A nanobody against a loop-rich face of an Amylibacter CAP domain

A tyrosine flanked by a glycine and a phenylalanine marks one loop of the CAP domain-containing protein from Amylibacter sp. SFDW26. It offers an aromatic ring beside a stretch of unusually accessible backbone, and this protein was the target for a 119-residue nanobody. All structures were computed, and the effect of each mutation on binding was likewise calculated rather than measured.

Target sequence: MGCFFPSYADEVQDLTTLLNAERKAKGRKVLRVSDTLNVIAQKHAEDMVANGYFSHTGRDGSTLGKRMKRQGYKFCYAAENIASGQKTPEETMSSWRNSPGHNKNNLSRKSTEVGAGFAGQSMWVLVFGKPC

Starting nanobody: QVQLVESGGGLVQAGGSLRLSCAASGSISSIDIFGWYRQAPGKQRELVATIFPGDWTNYADSVKGRFTISRDNAKNTVYLQMNSLKPEDTAVYYCRHADVINDDYIEYWGQGTQVTVSS

Modelled complex:
């Protein structure tokens, strides 16, 4: 019985490492990896896989902001990137780089923290925040 | 507008196989998600299988290893191959198409096809 799932910690760590490398190359401050934002991102990635959808709105109708508040994250800025189908952190970052809205979130000067989630075979989430 | 037509349901003996089809017509964007759901009498509708953008799949634990979702993009048709069927698989099976158009999430549902698995 059993399921198994290895944690996808390497994919999550690689994604945030690549993000911060791109931020540094573009003259942005690197973002601190937040355990709380990792939980928020991971739960949303898992929710999308388990419930068969792809949206910033959760299955229960929740916005990103509501999901952050549920985890006790009081934010002054928040943003989210999601992707499906890319097999590696590198492909995922490349896809977001080539998407103006996603790239704006990746490089925003408003963020100070980041979390990442990965679920299924290819569901990726980055959550950006600035705590109040 | 997207219309979904399911076919392939019927009566089958336990241990047998059945293949469901879901033909989608209308305008479909470049990001689309198909899923099969089922609803047994007296139970809530449950997700059985999903095929996501990038053509990767996910399955409910109760059907892993027995059911396979696939699609033929040229025909806009999604299939559910159901092997090693059990009486517990008896349900109405629904195809669902979910799409993201201009960042809006939109779902379309078929009318369902009955699958009955007898002992």
């Amino acid at each position: 019985m059993g399921c198994f799932f290895p944690s996808y910690a390497d994919e999550v760590q690689d994604l945030t490492t690549l993000l911060n490398a791109e931020r540094k190359a573009k003259g942005r401050k690197v973002l601190r990896v937040s355990d709380t934002l990792n939980v928020i991102a991971q739960k949303h990635a898992e929710d999308m896989v388990a419930n068969g959808y792809f949206s910033h709105t959760g299955r229960d109708g929740s916005t990103l902001g509501k999901r952050m508040k549920r985890q006790g994250y009081k934010f002054c800025y928040a943003a989210e990137n999601i992707a499906s189908g890319q097999k590696t952190p590198e492909e995922t970052m490349s896809s977001w780089r080539n998407s103006p809205g996603h790239n704006k979130n990746n490089l925003s000067r408003k963020s100070t923290e980041v979390g990442a989630g990965f679920a299924g075979q290819s569901m990726w989430v980055l959550v950006f925040g600035k705590p109040c | 507008q997207v219309q979904l037509v399911e076919s392939g349901g019927g009566l089958v003996q336990a241990g047998g196989s059945l293949r469901l089809s879901c033909a989608a017509s209308g305008s479909i964007s470049s990001i689309d998600i198909f899923g099969w759901y089922r609803q047994a009498p007296g139970k809530q509708r449950e997700l059985v299988a999903t095929i996501f953008p990038g053509d990767w799949t996910n399955y409910a634990d109760s059907v892993k290893g027995r059911f396979t979702i696939s699609r033929d993009n040229a025909k806009n048709t999604v299939y559910l191959q159901m092997n090693s069927l059990k009486p517990e698989d008896t349900a109405v099976y629904y195809c669902r198409h979910a799409d993201v158009i201009n960042d809006d999430y939109i779902e379309y549902w078929g009318q369902g096809t009955q699958v009955t698995v007898s002992s």

Numbering runs sequentially along each chain, without an antibody scheme. In the starting model, the nanobody's CDR2 lay against target M48, V49, G52, S84 and G120 through M123, while CDR1 and CDR3 met target Y53 and F54. Each mutant was made from, and compared with, the best design so far, called the baseline.

The first mutant, P53S with W56L, was predicted to be strongly deleterious. In CDR2, P53 had rested on target S84 and hydrogen-bonded to it through the backbone. W56 had also bonded to S84 while covering target V49 and G120 through M123. The mutant could not be placed reliably, perhaps because serine loosened the loop or leucine covered too little surface.

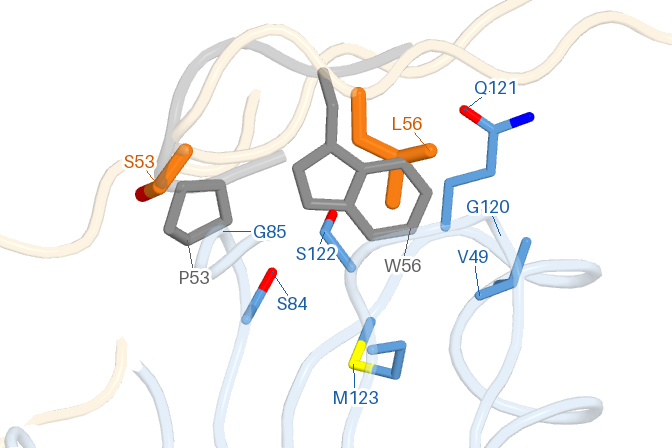
W56L and P53S near target V49, S84 and G120 through M123, with old side chains gray, new ones orange and target residues blue. Dashes in these pictures mark polar contacts in a single prediction; the text counts only contacts that most of the models share.

A strongly deleterious effect was also predicted for P53I with D55E. Nanobody D55 had made no lasting contact, whereas P53 had touched target S84. No dependable complex emerged. Isoleucine is nonpolar like proline, but it lacks the ring that restrains the backbone.

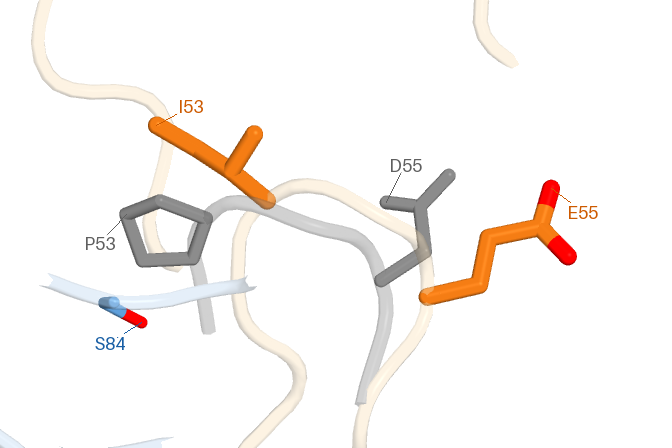
P53I and D55E, overlaid on the baseline pose, with target S84.

Pairing P53G with N58V was predicted to be highly deleterious. N58, in CDR2, had lain against target V49 and hydrogen-bonded to its backbone. A valine side chain cannot form that bond, and glycine adds flexibility. Either could explain why the binding mode became uncertain.

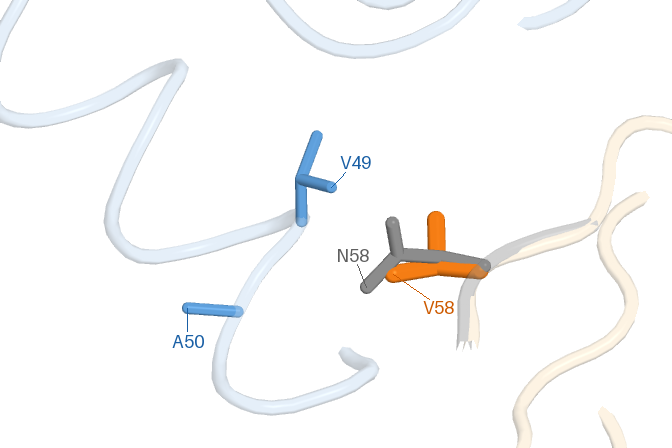
N58V, overlaid on the baseline pose, beside target V49 and A50.

P53A with W56Y was likewise predicted to be strongly deleterious, leaving no trustworthy pose. Tyrosine kept an aromatic ring, but a smaller one with a differently placed hydrogen-bond donor, which may have suited target S84 poorly. All the mutants so far had lost P53, suggesting that the proline mattered, although none changed it alone.

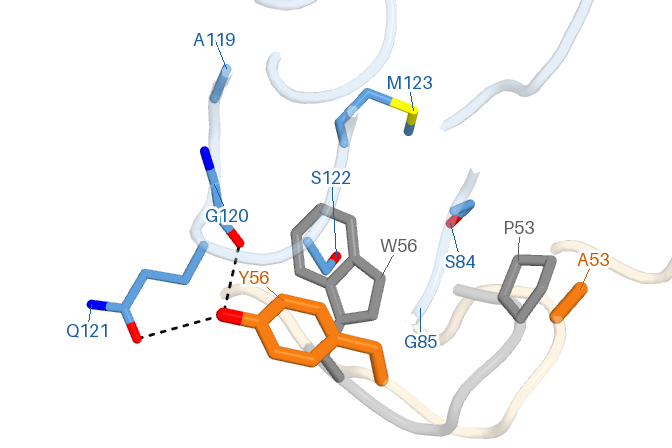
W56Y and P53A near target S84, G85 and A119 through M123.

The CDR2 mutation T50N was predicted to be beneficial. Threonine had rested on target G52, whereas asparagine only grazed V49 and G52, so any gain probably arose nearby. Nanobody I33 now reached target G52, and nanobody R96 added a hydrogen bond to the backbone of target N51, though it also approached the like-charged target R59. Nanobody L47 and Y105 lost contact with target N51 and S55, respectively. This mutant became the baseline.

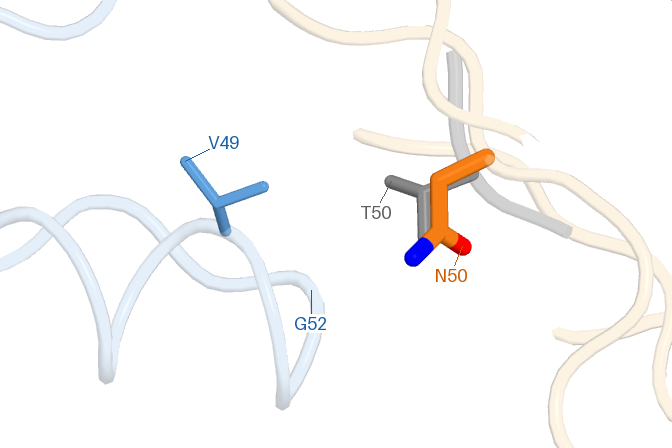
T50N beside target V49 and G52.

At the same position, N50A was predicted to be severely deleterious, and the complex was no longer well defined. The asparagine's faint contacts with target V49 and G52 hardly explained this. Alanine may simply have been too small to support the surrounding interface.

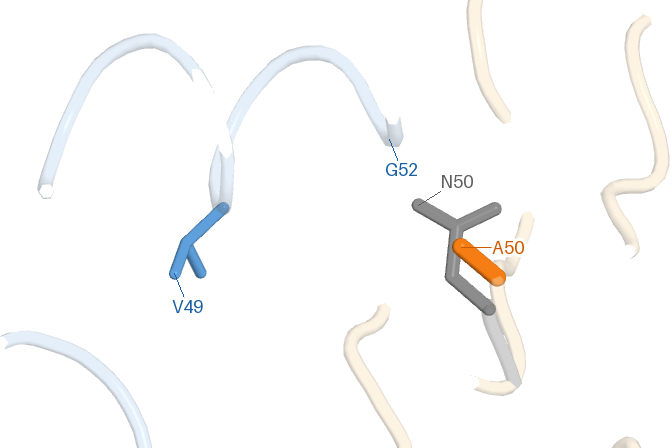
N50A beside target V49 and G52.

For F34V with N58T, the prediction was strongly deleterious. Position 34, in CDR1, had no persistent target contact before or after. The shorter threonine at 58 only brushed target V49, on which asparagine had rested, and nanobody T57 lost its backbone hydrogen bond to target Q121. This edge of CDR2 seemed to loosen, although an internal effect of F34V was also possible.

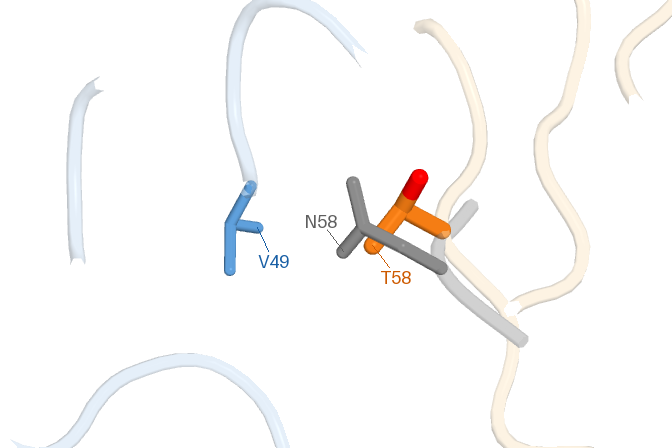
N58T beside target V49.

F34L combined with P53S was predicted to be highly deleterious and gave no reliable placement. The proline that met target S84 was again gone, this time with W56 intact. Since F34 made no stable target contact, any part it played was presumably structural.

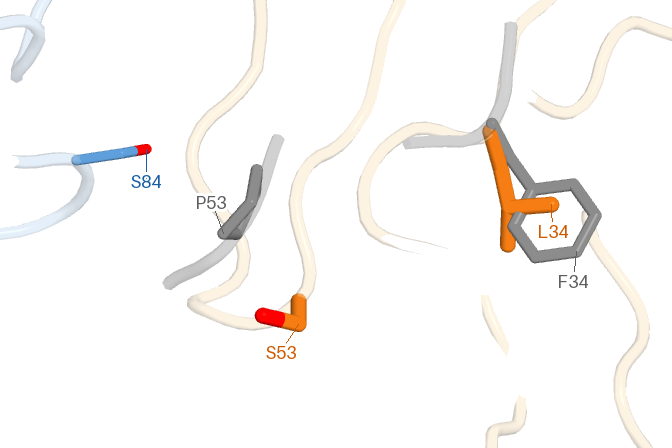
P53S and F34L, overlaid on the baseline pose, with target S84.

The conservative pair I33L and T57S was predicted to be strongly deleterious. I33, in CDR1, had lain against target G52 and Y53, and nanobody T57 had bonded through its backbone to target Q121. No credible pose remained. Both mutations removed branching next to the backbone, which may have altered local shape.

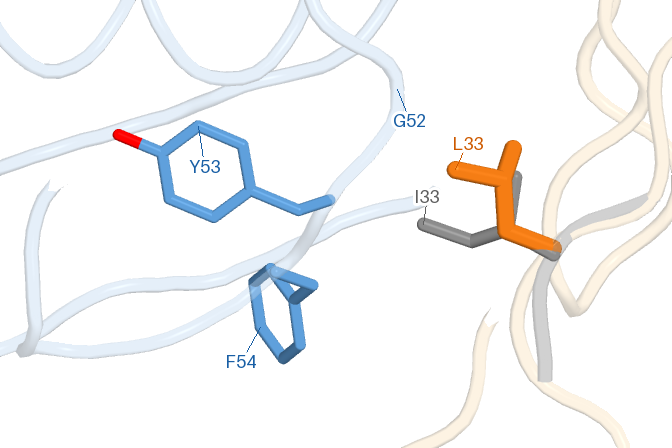
I33L, overlaid on the baseline pose, near target G52, Y53 and F54.

F52A with Y105W was predicted to be markedly deleterious. In CDR2, F52 had filled a largely nonpolar patch of target M48, V49, G52 and M123. In CDR3, Y105 had contacted target Y53 and R59, hydrogen-bonding to the latter. The mutant adopted a different pose, with alanine skimming target T17 and A21, and tryptophan meeting target A9, D14, T88 and P89. These new contacts evidently did not compensate for leaving the original site.

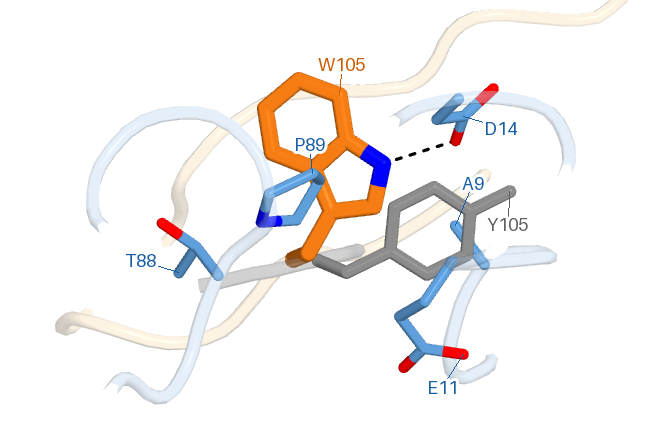
Y105W near target A9, D14, T88 and P89, with the old nanobody overlaid on the new pose.

On its own, V100I in CDR3 was predicted to be strongly deleterious. Valine had only grazed target F54, yet one extra carbon left the pose unresolved. The contacts offered no explanation.

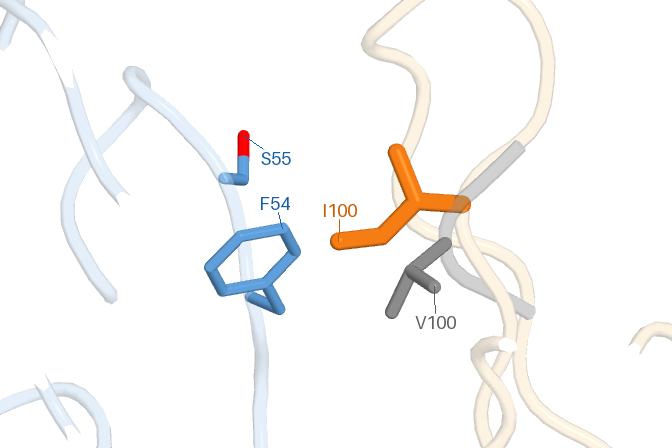
V100I near target F54 and S55.

The prediction for G54D in CDR2 was also severely deleterious, with no dependable complex. The glycine had lightly touched target S84 and G85. A charged side chain may have found no room there, or the loop may have needed backbone angles that glycine adopts most readily.

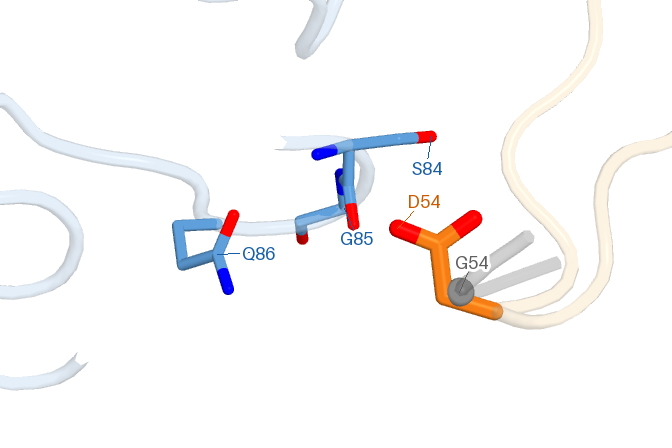
G54D, overlaid on the baseline pose, near target S84, G85 and Q86.

R96Y, at the base of CDR3, was predicted to be highly deleterious. Arginine had hydrogen-bonded to the backbone of target N51 and G52, and with tyrosine the nanobody had no clear placement. Those bonds apparently outweighed any repulsion from target R59, as a single hydroxyl cannot match arginine's several donors.

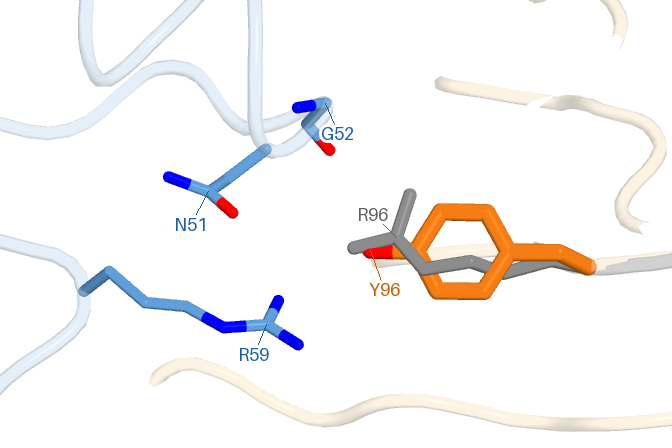
R96Y, overlaid on the baseline pose, near target N51, G52 and R59.

F34L with A98L was predicted to be strongly deleterious. A98, in CDR3, had just reached target G52, and F34 had no regular target contact. The mutant gave no convincing pose, and the two mutations could not be separated.

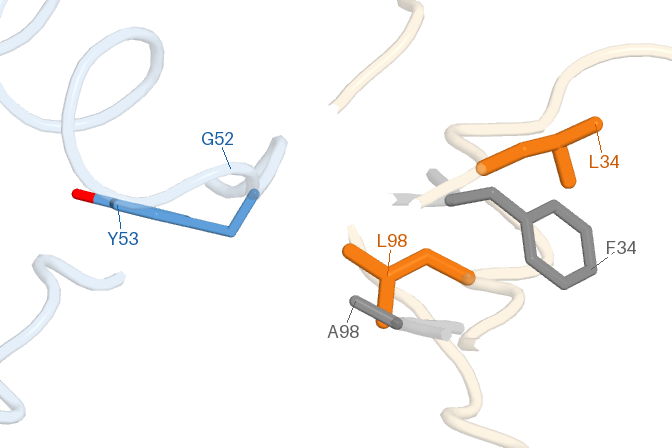
A98L and F34L, with target G52 and Y53.

I33V with A98L was predicted to be beneficial. Valine kept isoleucine's contacts with target G52 and Y53, while leucine extended onto target Y53 and R59, plausibly adding nonpolar coverage. Nanobody Y105 exchanged its hydrogen bond to target R59 for one to the backbone of target T57, and settled against target T57 and G58. L98 was thus acceptable here, which cast suspicion on F34L in the preceding mutant, unless the smaller V33 was needed to make room. Both mutations entered the baseline.

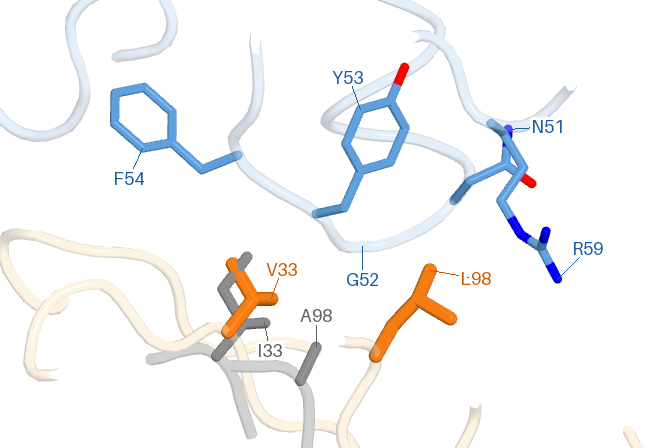
I33V and A98L near target G52, Y53, F54 and R59.

A beneficial effect was predicted for N50Y with D103H. Tyrosine lay against target N51 and G52, where asparagine had made only glancing contact. In CDR3, histidine preserved aspartate's contact and hydrogen bond with target T57 and also reached T63. Nanobody W56 gained target G85, and R96 was no longer close to target R59. Either ring could have helped by covering more surface, and both were kept.

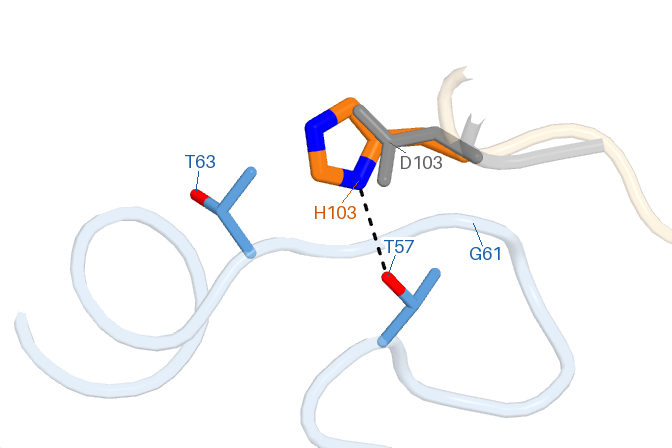
D103H near target T57, G61 and T63.

This mutant was the best design overall, carrying I33V, T50Y, A98L and D103H relative to the start. Its predicted binding was much better than the starting nanobody's, and its interface was modelled with confidence.

Final nanobody: QVQLVESGGGLVQAGGSLRLSCAASGSISSIDVFGWYRQAPGKQRELVAYIFPGDWTNYADSVKGRFTISRDNAKNTVYLQMNSLKPEDTAVYYCRHLDVINHDYIEYWGQGTQVTVSS

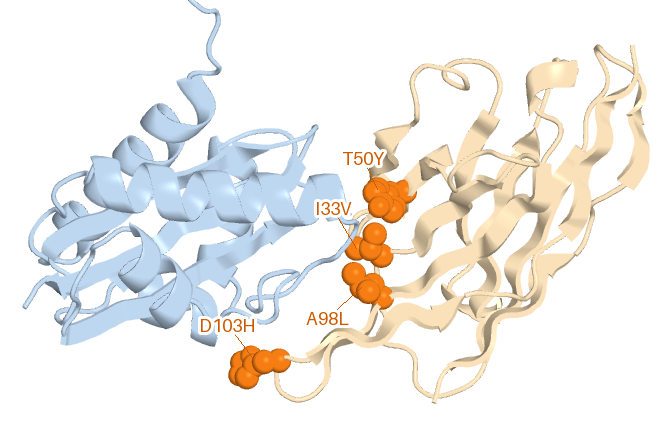
The final complex, with the target pale blue, the nanobody pale orange and the side chains that differ from the start as orange spheres.

The predictions favored a CDR2 with large aromatics, F52 and W56, over target V49 and M123, and with P53 and W56 hydrogen-bonded to target S84. The backbone of target N51 and G52 was best served by the donors of nanobody R96, with Y50 alongside. Around target Y53, the favored set was a compact V33, a nonpolar L98 and an aromatic Y105. Nanobody H103 and Y105 supplied hydrogen bonds to target T57, and E107 formed a salt bridge with target R59.

The clearest changes to avoid, each tested alone, were alanine at nanobody position 50, aspartate at 54, tyrosine at 96 and isoleucine at 100. The predictions also favored retaining F34, F52, P53, W56 and N58, although that evidence came only from paired mutations.